Client: The target is an excisionase-family DNA binding domain-containing protein from Cellulomonas.

Target sequence: MSATAQVHITTDRSPVVREDRVLNVVVENDDRLLLTVVEAARRLGIGRTLMYDLLAAGEITSVHVGRLHKIPVAALEAYVARLTATVPGVR

Starting minibinder: SIRMVQRRFEVAYRRLARRAGRRVMRAARRLRRYIRRFVRRGASEAEERRASVAVDMLEDEELDARRFERFVDRMIAAS

Co-folded model of the target and the binder:
């Protein structure tokens, strides 16, 4: 299941270029089960520093495929589930 | 394993040796010494995890010298 949104940016020197502004952005609906650190951080909407801290603390489980260090999407989902289950004042 | 972390480190280190600034290279050499110690003595799961993350930072296309240096500093101080 892939989704594509077209947003074209065309910088034209014509005096009437206002109507030609279309941003063409390809948004891939990513089916990958294993992500790099950068991709995982983007998926969670957080910065690299916090992502690295979470991985180092063991808050997000990661795996190795050969030499590649990858973060399973399921591990991100589990982390989010734990966050949403942790309501202030519970316990 | 910590030996796999060491192998990843050496690859990343060679790739950065001609491009990285003095700050990054100094921190990377400290990380190298740290990893070598754990290869000799064994590493806990937490120690291996932290070292692996430090190597992830070296492999990051957007290597931030300050972020990396601070991470290595914290890692060494915790040992």
């Amino acid at each position: 299941m892939s989704a594509t949104a077209q947003v074209h940016i065309t910088t034209d020197r014509s005096p009437v270029v206002r109507e030609d502004r279309v941003l063409n952005v390809v948004v891939e609906n990513d089916d990958r089960l294993l992500l790099t650190v950068v991709e995982a951080a983007r998926r969670l909407g957080i910065g690299r520093t916090l992502m690295y801290d979470l991985l180092a603390a063991g808050e997000i489980t990661s795996v190795h495929v050969g030499r590649l260090h990858k973060i399973p999407v399921a591990a991100l989902e589990a982390y989010v589930a734990r966050l949403t289950a942790t309501v202030p004042g519970v316990r | 394993s910590i030996r796999m972390v060491q192998r990843r480190f050496e690859v990343a280190y060679r790739r950065l040796a001609r491009r990285a600034g003095r700050r990054v290279m100094r921190a990377a050499r400290r990380l190298r010494r740290y990893i070598r110690r754990f290869v000799r003595r064994g590493a806990s799961e937490a120690e291996e995890r932290r070292a692996s993350v430090a190597v992830d930072m070296l492999e990051d296309e957007e290597l931030d010298a300050r972020r990396f240096e601070r991470f290595v500093d914290r890692m060494i101080a915790a040992s």

Consultant: All structures and effects on binding here are computed, not measured.

Client: Does D56M/D60R/F71K improve the binder's complementarity? Its Asp56 hydrogen-bonds to target His69, Asp60 bonds to target Arg48 and Tyr52, and Phe71 rests on target Ala56.

Consultant: No, predicted binding worsens sharply, and no reliable pose emerges. Arg60 may repel target Arg48, but the three changes cannot be separated.

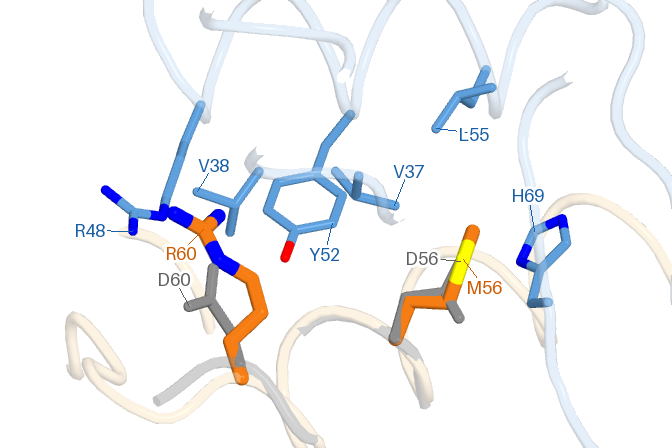
D56M/D60R overlaid on the starting pose near target Arg48, Tyr52 and His69, with old side chains gray, new ones orange and target residues blue. Here and below, any dashes link polar atoms that lie close in one sampled model; only those that persist from model to model count as bonds in the text.

Client: What is the expected effect of D56S alone, replacing the aspartate bonded to target His69?

Consultant: Essentially none is expected, so the start remains the template. Ser56 touches target His69 and hydrogen-bonds to target His64, perhaps trading one bond for another.

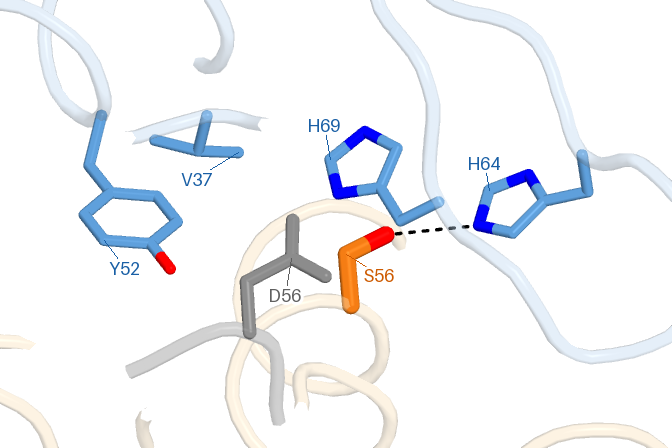
D56S beside target His64 and His69.

Client: Does D60W/E62Y/R67D make the binder stick better? Its Asp60 and Glu62 form salt bridges with target Arg48, and its Arg67 lies against target Arg48, Thr49 and Tyr52.

Consultant: No, predicted binding is worse, and the pose is uncertain. Two bulky aromatics may suit this polar loop poorly.

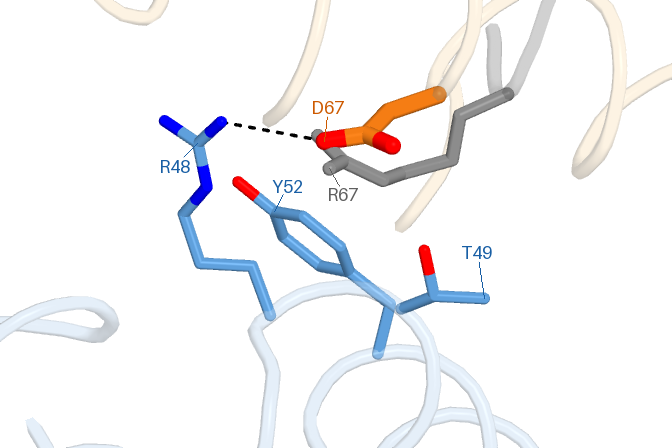
R67D near target Arg48, Thr49 and Tyr52.

Client: Does R49K/R50Y/E62M improve the fit? Binder Arg49 hydrogen-bonds to the backbone of target Ala56, a residue Arg50 only grazes, while Glu62 pairs with target Arg48.

Consultant: No, modelled binding is far weaker. Without a dependable pose, the contacts cannot show which change is responsible.

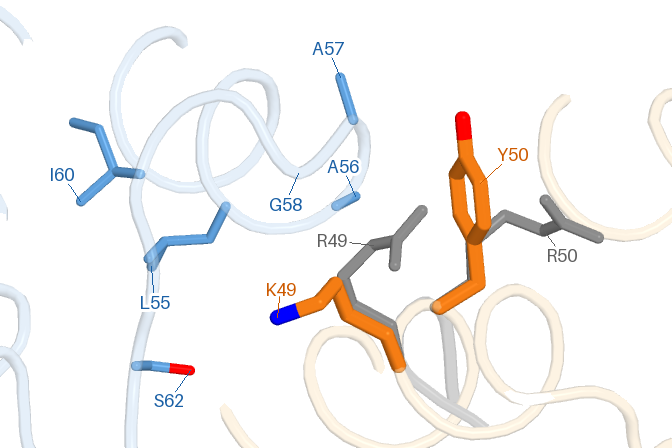
R49K/R50Y around target Ala56, Ala57 and Gly58.

Client: What should I expect from R49S alone? That arginine lies across target Ala56 and Gly58.

Consultant: It is expected to diminish binding. The pose is unresolved, but serine is probably too short to reach the target backbone as arginine does.

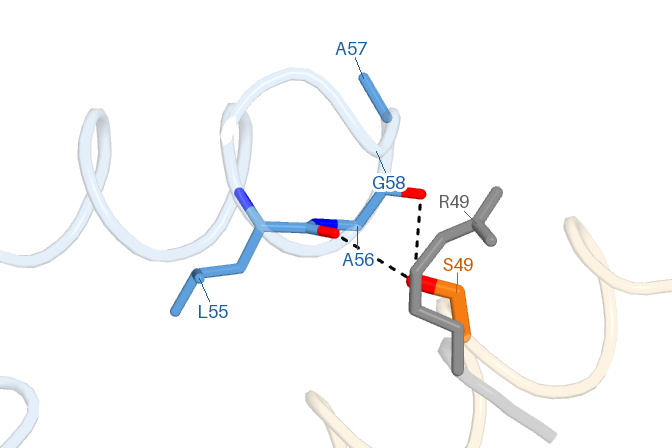
R49S facing target Leu55 through Gly58.

Client: Does R49Y/D56Y/E62D tighten binding? The original residues contact target Ala56, His69 and Arg48, respectively.

Consultant: No, predicted binding falls steeply, with no trustworthy pose. The tyrosines may crowd the binder's third helix against the target.

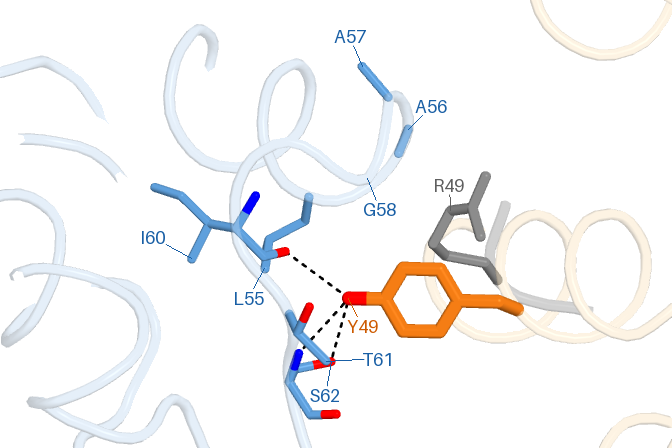
R49Y near target Ala56, Gly58 and Ile60.

Client: Does M4E/R8Q/D56A improve complementarity? Binder Met4 has no lasting contact, Arg8 skims target His64, Arg67 and His69, and Asp56 bonds to target His69.

Consultant: Yes, predicted binding improves, and this mutant becomes the template. Gln8 settles against target His64 and Ala56 against target His69. The aspartate's hydrogen bond seems dispensable, though no single change can take the credit.

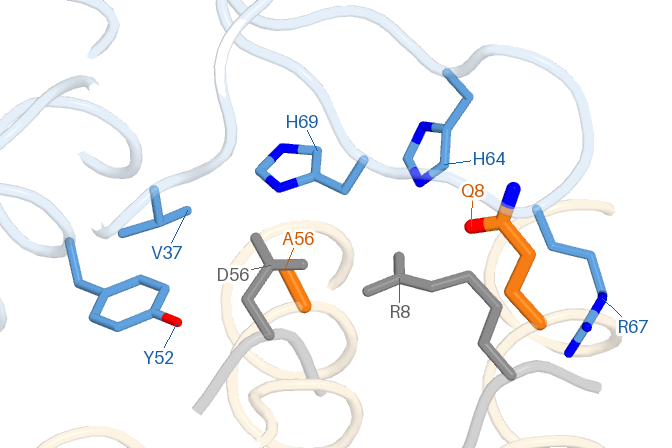
R8Q/D56A with target His64, Arg67 and His69.

Client: What is the expected effect of E62K/R67E/R74H? Binder Glu62 pairs with target Arg48, Arg67 covers target Arg48, Thr49 and Tyr52, and Arg74 pairs with target Asp53.

Consultant: Weaker binding is expected. Glu67 gains a salt bridge to target Arg48 but leaves target Tyr52, Lys62 keeps only a backbone hydrogen bond, and His74 loses its partner. The new charge pair apparently cannot cover those losses.

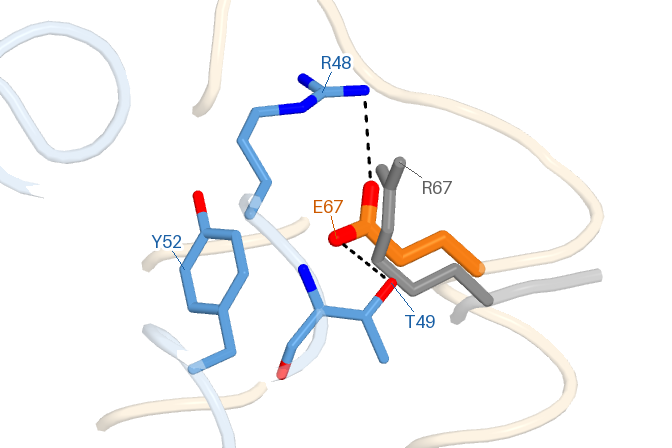
R67E beside target Arg48, Thr49 and Tyr52.

Client: Does D60Y help the binder stick? This loop aspartate pairs with target Arg48 and hydrogen-bonds to target Tyr52.

Consultant: No, predicted binding is much worse. Tyr60 merely brushes target His69, and binder Glu62 no longer nestles against target Arg48. A large ring probably cannot reproduce the compact carboxylate's polar contacts.

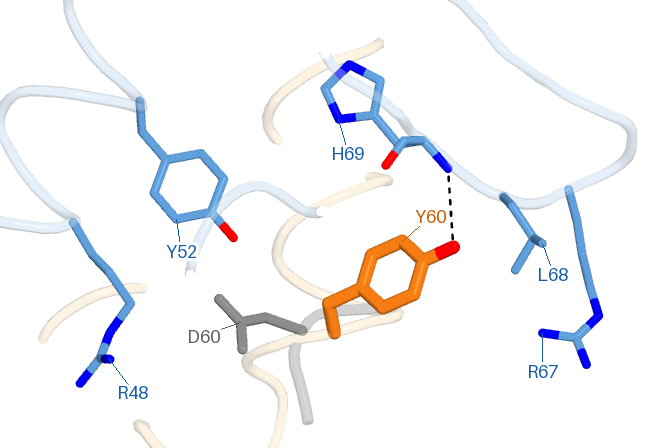
D60Y among target Arg48, Tyr52 and His69.

Client: Does R15M/A56E/D60N improve the interface? Binder Arg15 sits near the similarly charged target Arg67, Ala56 touches target His69, and Asp60 engages target Arg48 and Tyr52.

Consultant: No, computed binding drops greatly. Met15 makes no stable contact, Glu56 still touches target His69, and Asn60 keeps the bond to target Tyr52 without the salt bridge. Neutralizing position 60 or lengthening position 56 could be responsible.

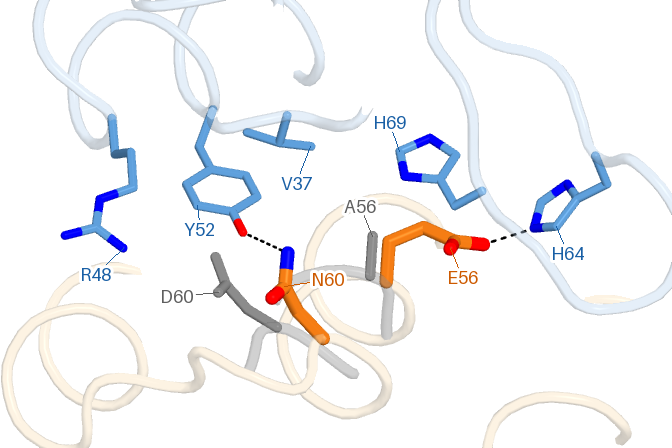
A56E/D60N with target Arg48, Tyr52 and His69.

Client: What should Q8A/M57F/D60V do? Binder Gln8 leans on target His64, Met57 leans on target Tyr52, and Asp60 bonds to that tyrosine and target Arg48.

Consultant: It is expected to diminish binding severely, leaving no credible pose. Valine's side chain cannot hydrogen-bond and phenylalanine may crowd the tyrosine, but neither effect is isolated.

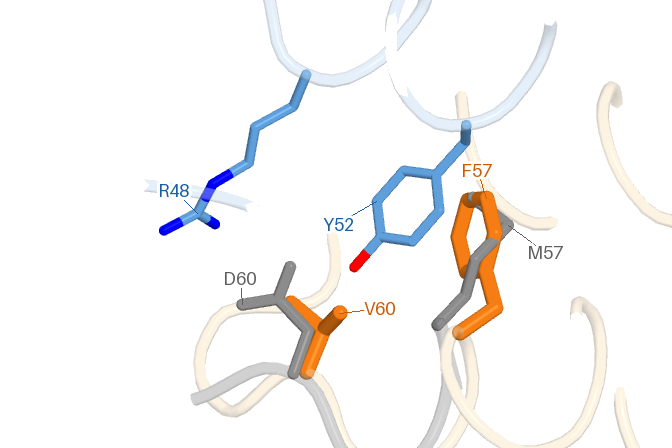
M57F/D60V overlaid on the template's pose near target Arg48 and Tyr52.

Client: Does R49V give a better hold? Binder Arg49 spans target Ala56, Ala57 and Gly58 and bonds to the backbone there.

Consultant: No, the predicted hold is far weaker. Val49 reaches only target Ala56, without a hydrogen bond. Helix ends like this one on the target expose backbone carbonyls, which likely favor a long donor such as arginine.

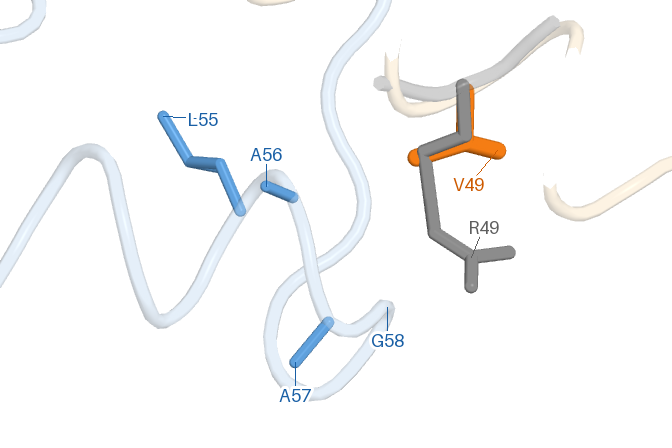
R49V opposite target Ala56, Ala57 and Gly58.

Client: Does Q8S/R15P/R49L improve complementarity? Binder Gln8 touches target His64, Arg15 is near target Arg67, and Arg49 grips that helix end.

Consultant: No, modelled binding worsens greatly. Ser8 and Pro15 have no persistent contacts, and Leu49 touches only target Ala56. The missing backbone bond probably matters again, and proline may also distort the binder's first helix.

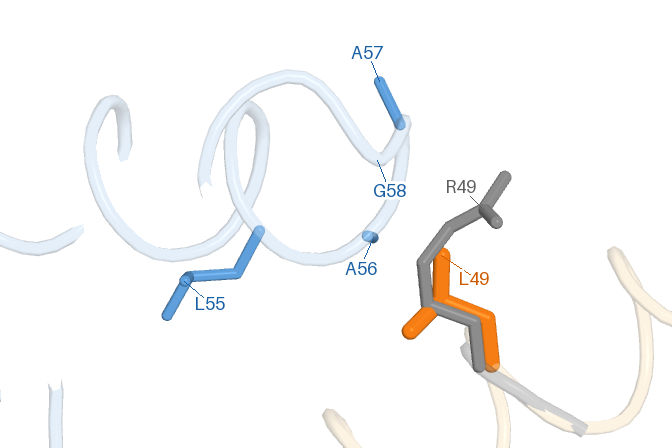
R49L beside target Leu55 through Gly58.

Client: What is the expected effect of Q8R, restoring arginine where glutamine rests on target His64?

Consultant: It is expected to enhance binding, and this mutant becomes the template. Arg8 both touches and hydrogen-bonds to target His64, and binder Glu59 also bonds to that histidine. These gains seem to outweigh looser contact with target Arg48, including the loss of its salt bridge to binder Asp60.

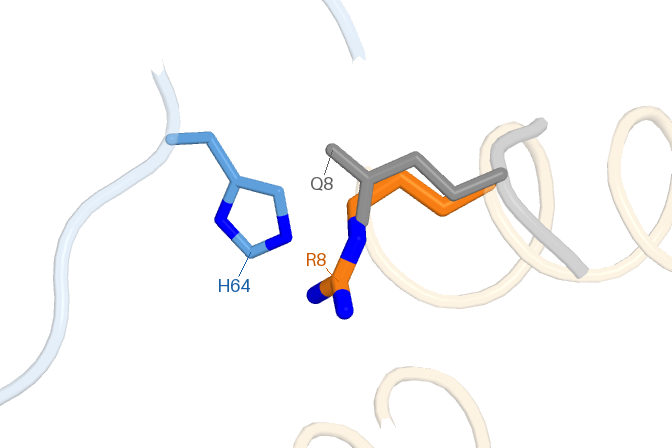
Q8R next to target His64.

Client: Does R49K/A56R/D60A make the binder stick better? Its Arg49 holds the target's helix end, Ala56 touches target His69, and Asp60 now bonds to target Tyr52 and His69.

Consultant: No, predicted binding is far worse, and the pose is unclear. Plausibly two polar anchors are weakened while Arg56 adds too much bulk.

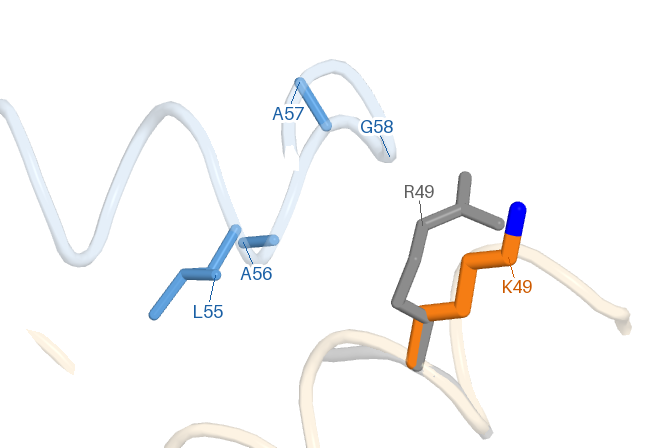
R49K overlaid on the template's pose near target Ala56 and Gly58.

Client: Does A56S/E62G/R67P improve the fit? Binder Ala56 meets target His69, Glu62 pairs with target Arg48, and Arg67 contacts target Arg48, Thr49 and Tyr52.

Consultant: No, computed binding worsens. Ser56 stays against target His69 and Gly62 makes a backbone hydrogen bond to target Arg48, but Pro67 scarcely reaches target Thr49. Losing arginine's broad contact is a plausible cause.

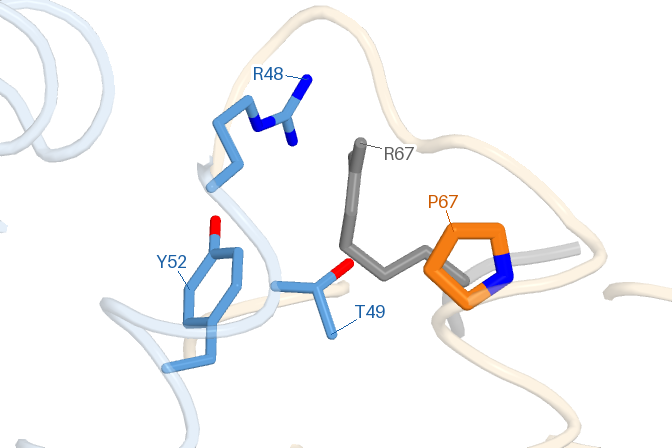
R67P near target Arg48, Thr49 and Tyr52.

Client: What should I expect from V11G/R50N/E62N? Binder Val11 grazes target Arg67, Arg50 grazes target Ala56, and Glu62 pairs with target Arg48.

Consultant: Much weaker binding is expected. Gly11 loses contact, and both asparagines only skim the target. Binder Asp60 regains its salt bridge, but Glu59 releases target His64 and Arg49 leaves target Ala57. Glycine may loosen the first helix, though the contacts identify no single cause.

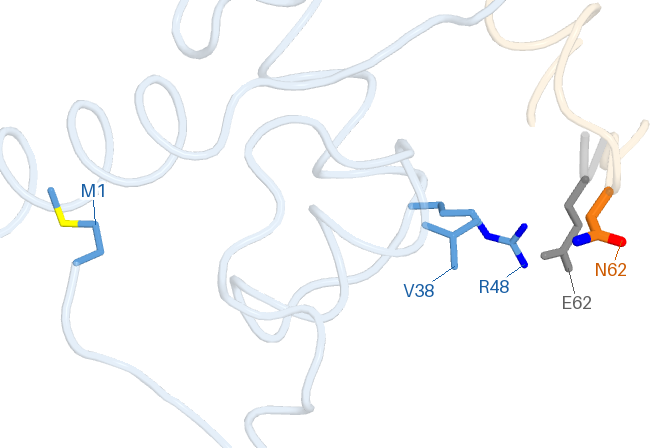
E62N with target Val38 and Arg48.

Client: Does I2V/A56S/E62G strengthen binding? Binder Ile2 has no regular contact, Ala56 touches target His69, and Glu62 pairs with target Arg48.

Consultant: Yes, predicted binding improves, and these changes are kept. Val2 remains without a partner, Ser56 touches target His69, and Gly62 makes a backbone hydrogen bond to target Arg48. Binder Asp60 now also sits snugly against target His69, perhaps because glycine lets the loop adjust. Since A56S/E62G/R67P shares two of these changes, proline was probably its liability.

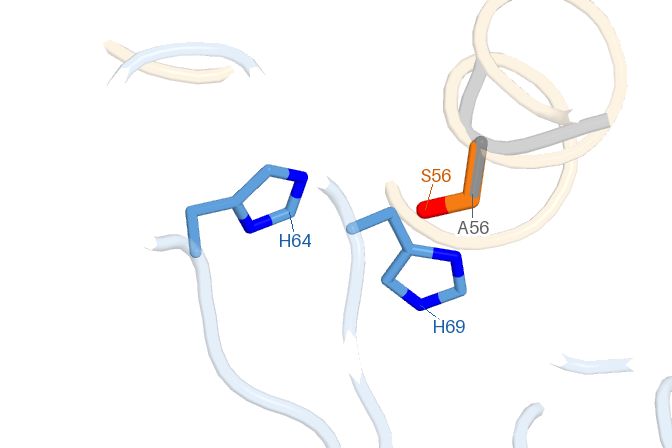
A56S beside target His64 and His69.

Client: Which design is best overall?

Consultant: That last mutant, which differs from the start by I2V/M4E/D56S/E62G. It is predicted to bind far better than the start, with a confidently modelled interface.

Final sequence: SVREVQRRFEVAYRRLARRAGRRVMRAARRLRRYIRRFVRRGASEAEERRASVAVSMLEDEGLDARRFERFVDRMIAAS

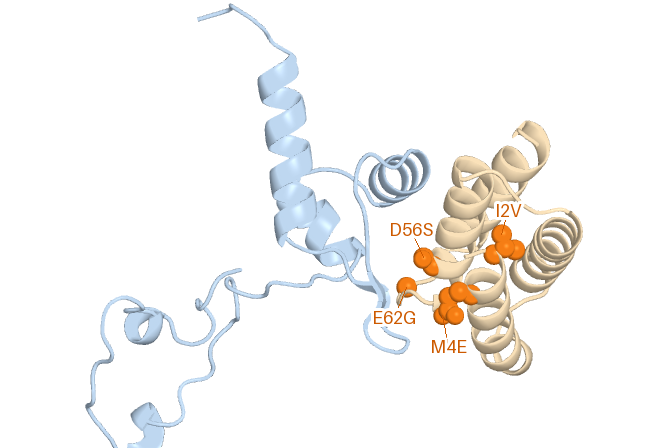
The final complex, with the target pale blue, the binder pale orange and side chains differing from the start as orange spheres.

Client: What does this target want from a binder?

Consultant: The predictions favor three polar anchors, each supported by a single change: Arg49 for the backbone of target Ala56, Asp60 for target Tyr52 and His69, and Arg8 for target His64, which binder Glu59 also engages.

The modelled hydrophobic contact comes from binder Val53, Met57 and Phe71 over target Tyr52, Leu55 and Ala56, although none is varied alone. Alongside, binder Arg67 covers target Thr49 and Tyr52 despite a nearby positive charge, and binder Arg74 pairs with target Asp53.

Small residues appear to suit binder position 56, namely alanine or serine, and glycine can serve at 62 without a salt bridge. The predictions disfavor short or hydrophobic replacements for Arg49 and an aromatic ring at 60. Less certainly, since the evidence comes from combined changes, they disfavor other replacements for Asp60, bulk at 56, and proline or glycine within the binder's helices.